Side-chain changes in a minibinder against an Algoriphagus tissue inhibitor of metalloproteinase

The target is a tissue inhibitor of metalloproteinase from Algoriphagus, possibly one domain of it.

Target sequence: MNFILVFLLVTELYSEKLCDCYFQEDLASAQKLNYEESDLIFLGKIVERNDDGSFKFEVLETLKGEEVGFVIGSLTNSCTIFPDENEEFWLVYTNSPNSDEFITMSQCGLSRSFKFPYLLKFTSPPPPRNPSDPTLHLESELEYSKKRIEALEILKSEIEQLRKWKELN

Starting 72-residue binder: MEKFFIWYWGRYPFVAPSDEPESEQVRAQVKDGKLWFELSDGKVYKVPASLVKKDNPDIVEVEAEFVEEVEQ

Structure prediction before any mutation:
Amino acid sequence: MNFILVFLLVTELYSEKLCDCYFQEDLASAQKLNYEESDLIFLGKIVERNDDGSFKFEVLETLKGEEVGFVIGSLTNSCTIFPDENEEFWLVYTNSPNSDEFITMSQCGLSRSFKFPYLLKFTSPPPPRNPSDPTLHLESELEYSKKRIEALEILKSEIEQLRKWKELN
Amino acid sequence: MEKFFIWYWGRYPFVAPSDEPESEQVRAQVKDGKLWFELSDGKVYKVPASLVKKDNPDIVEVEAEFVEEVEQ
Repeated sequence: MNFILVFLLVTELYSEKLCDCYFQEDLASAQKLNYEESDLIFLGKIVERNDDGSFKFEVLETLKGEEVGFVIGSLTNSCTIFPDENEEFWLVYTNSPNSDEFITMSQCGLSRSFKFPYLLKFTSPPPPRNPSDPTLHLESELEYSKKRIEALEILKSEIEQLRKWKELN
Repeated sequence: MEKFFIWYWGRYPFVAPSDEPESEQVRAQVKDGKLWFELSDGKVYKVPASLVKKDNPDIVEVEAEFVEEVEQ
């Protein structure tokens, strides 16, 4: 009885709260705020993914902060992102790296891959696919495509804006 | 147990009530091998994450376990 009670209490303590992102205003305001609050913004390519939750970027273009060749990232909590196998190229907004610290990417921020360029605070999911109804399936395919085009256009425009801000500063 | 449609968009799972899927759609979160989600009325549910494939946008109908109701 005592061991069961202790086990349940320990289990509840290790059941950390789920990621709960703060309300963000509109996209333009979020972009400006994240630009201002980030120490390092870059376009990068994932070159390493490790079982311990660490990963490595090759920095292809620095958009804000100190020019570096590589950065190490890590999972730290329920809000941090670990890059999936097929997520190769990224726009990253993050903290300043150093030899004793790693970067993090928050799902509450604007860091995102070219493969999954969506900002969930500003876009709803497309309707799910229904494999039993070909008309609904085709409509879902169309909506997925429209959302992907929109997200990539936003990402492209955002990178252009970041390049412009770098030129002016 | 109530029934829900669950599907993935990339790494993120989404949930809708199976009887009225257009009434609301919420994001679930993976924790301790379970998908956890909260509906707009504050009701919280969980379901084994193994019932739904990551990166699969096809719907899957599942029965979810009611956990609690959060005050609004």

All structures and outcomes here are computed, so every statement about binding reflects a predicted interface rather than a measurement.

The first mutant combines binder changes G10→F and K31→E. Loop residue G10 grazes target F116, while strand residue K31 lies against target S15, E16 and L18 and hydrogen-bonds to the E16 backbone. The modelled interface deteriorates. No reliable binding position emerges, so the cause is uncertain, though phenylalanine may strain a turn suited to glycine.

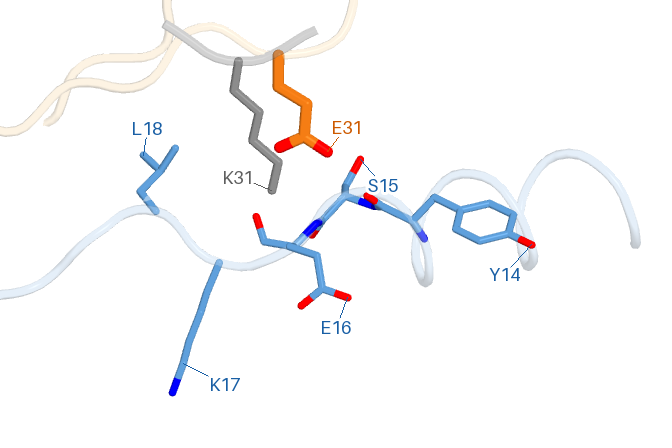
K31→E, laid onto the earlier design's pose near target S15, E16 and L18, with the old side chain gray, the new one orange and target residues blue. Here and below, any dashes link polar atoms that lie close in one sampled model; some don't hold up in repeat predictions, and the text doesn't count them.

F14→W and A16→V alter one binder strand, where F14 touches target L120 and P125 and A16 makes no lasting contact. This mutant is predicted to bind more tightly and becomes the best design so far. W14 covers target S124 and P125, V16 reaches target P128, and binder R11 gains a hydrogen bond to the target F82 backbone. Larger nonpolar side chains probably fit the proline-rich loop better, though neither change is tested alone.

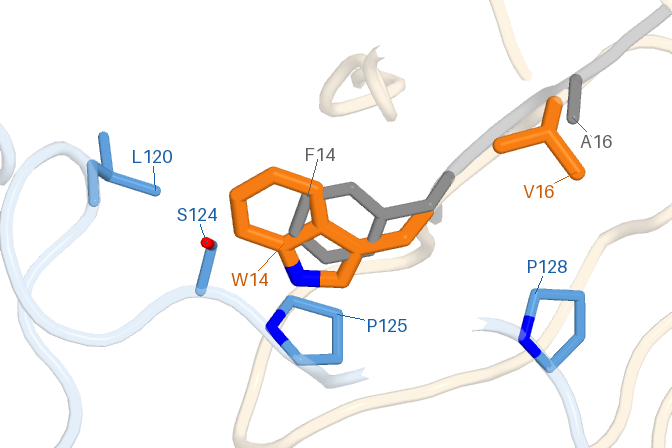
F14→W and A16→V with target L120, S124, P125 and P128.

D32→M replaces a binder loop residue that does not consistently reach the target. The modelled interface is essentially unchanged, and D32 stays. The methionine only brushes target E16, probably burying too little surface to matter.

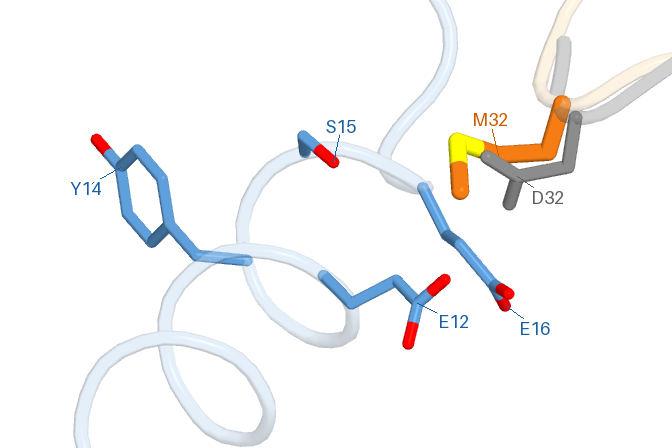
D32→M near target Y14, S15 and E16.

The next mutant carries W9→L and R11→F. Binder W9 sits among target Y118, S124, P125 and Y144; R11 forms a salt bridge with target E87, bonds to the F82 backbone and touches F116. Predicted binding is much weaker. The model cannot place the binder with confidence, plausibly because leucine fills less space than tryptophan and phenylalanine cannot supply arginine's polar bonds.

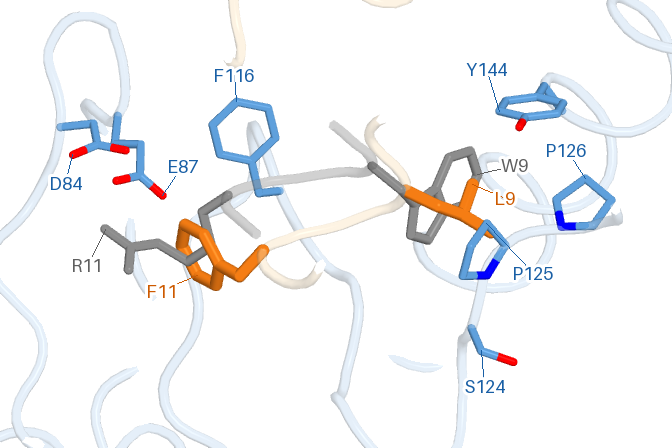
W9→L and R11→F, laid onto the earlier design's pose near target E87, F116, P125 and Y144.

In the mutant with R27→K and E68→Y, the original R27 hydrogen-bonds to target Q107 and touches L120, while E68 has no regular partner. The modelled interface deteriorates. K27 keeps both contacts and Y68 adds none, but binder W14, V16 and E22 lose target S124, P128 and P127, respectively. Contacts at the changed positions do not explain the result.

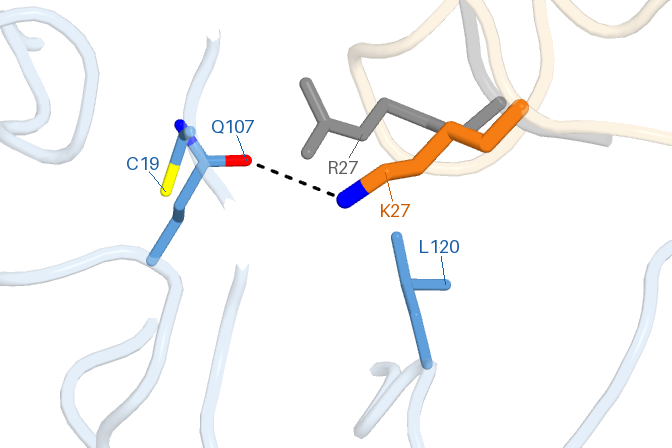
R27→K with target C19, Q107 and L120.

R11→Q removes the arginine paired with target E87, and the accompanying K31→F replaces a lysine resting on target L18. This mutant is predicted to bind more weakly. Q11 hydrogen-bonds to target E87 and the F82 backbone but loses the salt bridge and the F116 contact, while F31 touches target Y14 and L18. The missing charge beside acidic target D84 and E87 is a likely cause, although F31 may contribute.

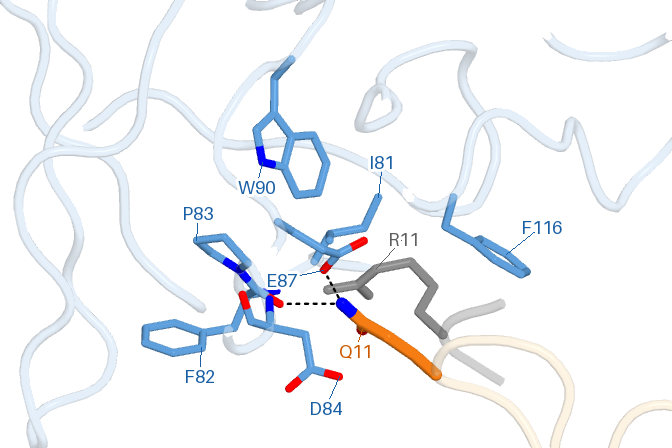
R11→Q with target F82, D84, E87 and F116.

Q29→E and I59→P come next. Binder Q29, on a strand, touches target L18 and C19 and bonds to the C19 backbone; I59, in a loop, touches target P128. The modelled interface improves, and both changes are carried forward. E29 retains only L18, whereas P59 meets target P128 and R129, and binder P21 also reaches P128. Proline may stiffen the binder loop in a useful shape, but the two effects are not separated.

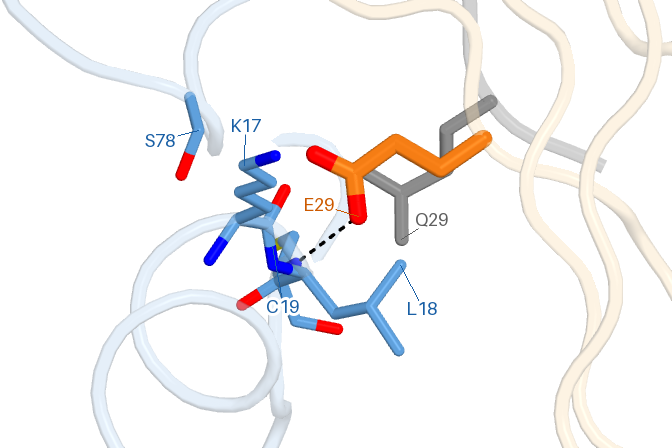
Q29→E with target K17, L18 and C19.

D32→M is tried again on this new background, where D32 still has no stable contact. Predicted binding stays about level, and the change is not kept. M32 also fails to engage the target, suggesting that the position lies outside the interface.

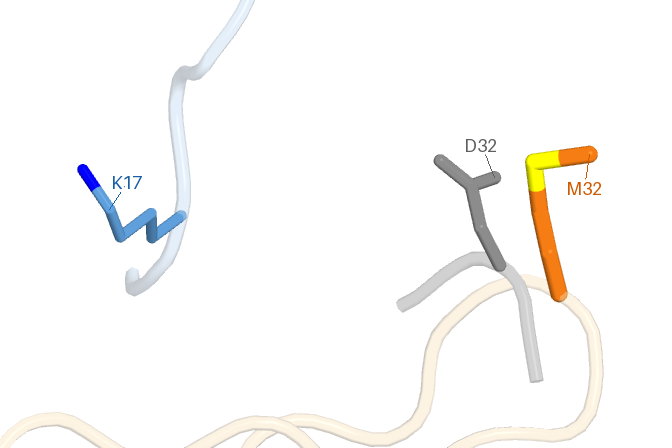
D32→M near target K17.

D58→Y changes a binder loop residue that only skims target R129 and P131. The mutant is predicted to bind more tightly and becomes the best design so far. Y58 lies against both residues and also reaches target H137. The gain belongs to this single change, probably because a ring offers these side chains a broader surface than aspartate does.

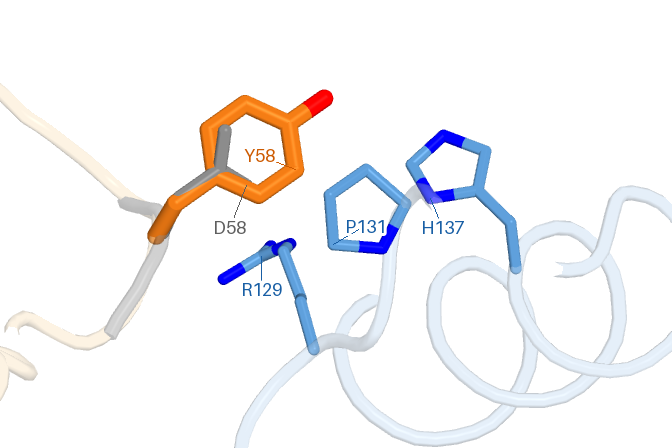
D58→Y with target R129, P131 and H137.

E22→D and K31→D replace binder residues that touch target P127 and K17, respectively. The modelled interface holds about steady, and neither change is adopted. Each aspartate keeps a faint contact with the same partner. Lysine therefore appears dispensable at binder position 31, and a shorter acid seems tolerable at 22.

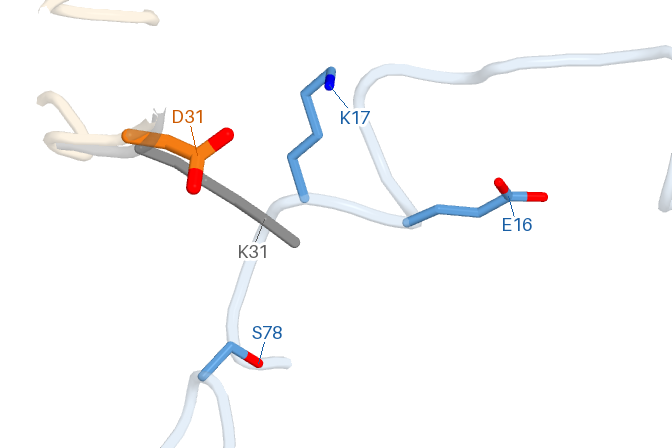
K31→D near target E16, K17 and S78.

Another mutant pairs P21→R with K54→F. Both are in binder loops, where P21 rests against target P128 and K54 forms a salt bridge with target D84. The modelled interface deteriorates sharply. No dependable arrangement of the complex is found; losing the proline's rigidity, the charge pair or both could be responsible.

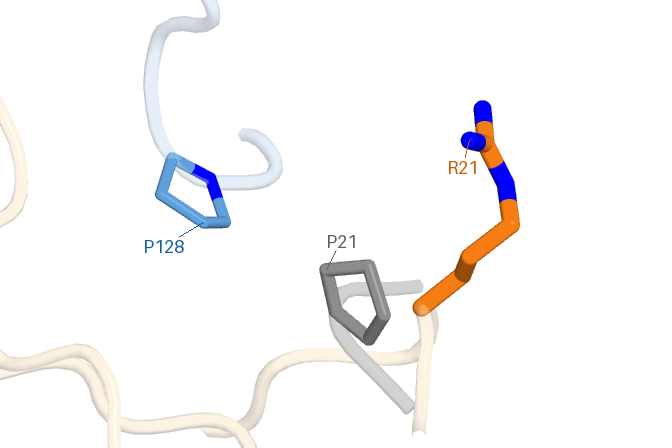
P21→R, laid onto the earlier design's pose near target P128.

Q25→N shortens a binder side chain that hydrogen-bonds to the backbone of target P125 and P126, while P57→I replaces a proline touching target R129. The mutant is predicted to bind far more weakly. N25 keeps only the P126 bond, I57 shifts to target S140, E141 and Y144, and binder W9 loses target T123 and S124. Asparagine may be too short for both bonds, and isoleucine may reshape its loop.

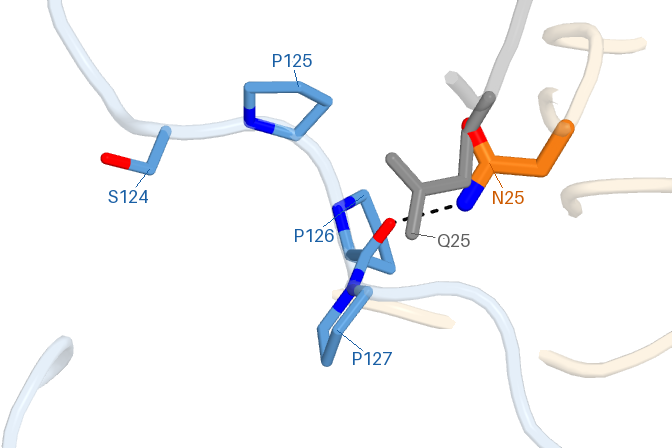
Q25→N with target S124, P125, P126 and P127.

E22→G removes the binder side chain lying against target P127. Predicted binding weakens greatly. G22 no longer holds that contact, and binder P57 and Y58 lose target R129, although some new hydrogen bonds form elsewhere. Since aspartate was tolerated here, the loop may need some side chain to meet P127, or may become too flexible with glycine.

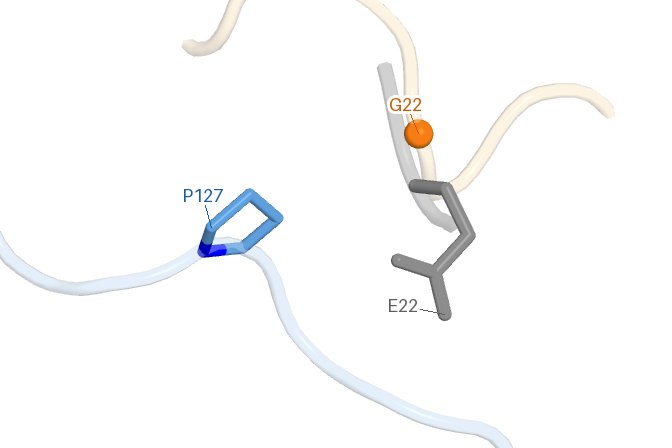
E22→G near target P127.

With Q25→Y and V44→L, the binder exchanges the glutamine bonded to target P125 and P126 and a strand valine touching target Y14. The modelled interface deteriorates. Y25 touches target P125 and P127 without those hydrogen bonds, L44 moves to target L18, and binder V16 and P21 lose target P128. Both replacements of Q25 give up backbone bonding, which suggests that it matters, though each comes with a second change.

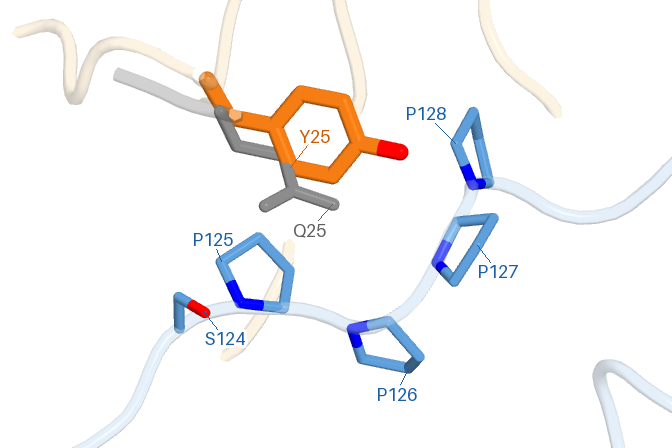
Q25→Y with target P125, P126, P127 and P128.

Y12→L and P21→I replace a binder strand tyrosine touching target Q107 and L120 and the proline beside target P128. This mutant is predicted to bind much more weakly. Its placement on the target is uncertain, so no new contacts can be assigned. Both mutants lacking P21 fare badly, hinting that the proline shapes its loop, but the loss of the Y12 ring could also explain this result.

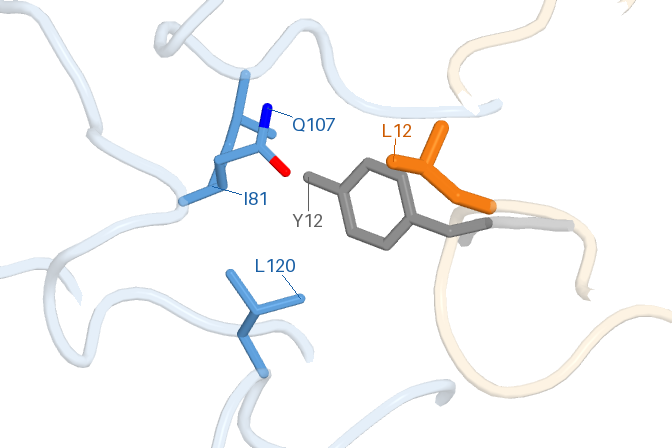
Y12→L, laid onto the earlier design's pose near target I81, Q107 and L120.

The best design overall carries F14→W, A16→V, Q29→E, D58→Y and I59→P. Its interface is modelled with confidence, and it is predicted to bind far more tightly than the starting binder.

Final sequence: MEKFFIWYWGRYPWVVPSDEPESEQVRAEVKDGKLWFELSDGKVYKVPASLVKKDNPYPVEVEAEFVEEVEQ

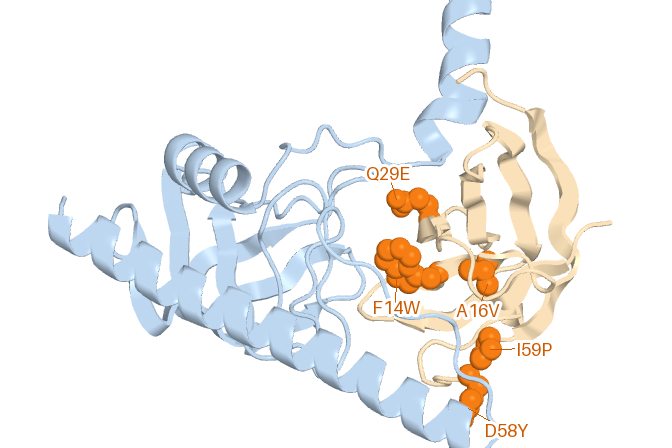
The final complex, with the target pale blue, the binder pale orange and side chains that differ from the start as orange spheres.

The predictions favor a binder that covers the target's proline-rich loop, from S124 to P131, with rings and nonpolar side chains: W7, W9, W14, V16, P21, Y58 and P59. W9 also reaches target Y118 and Y144, and Y58, the only gain isolated by a single change, extends to target H137. Polar groups appear useful where they have specific partners, with binder Q25 bonding to that loop's backbone, R27 to target Q107, and positively charged R11 and K54 pairing with target E87 and D84.

The predictions argue most directly against glycine at binder position 22. From paired changes, and so less firmly, they also discourage shrinking W9 or Y12, removing the charge of R11 or K54, and replacing P21, Q25 or P57. Methionine at binder position 32 offers no predicted benefit.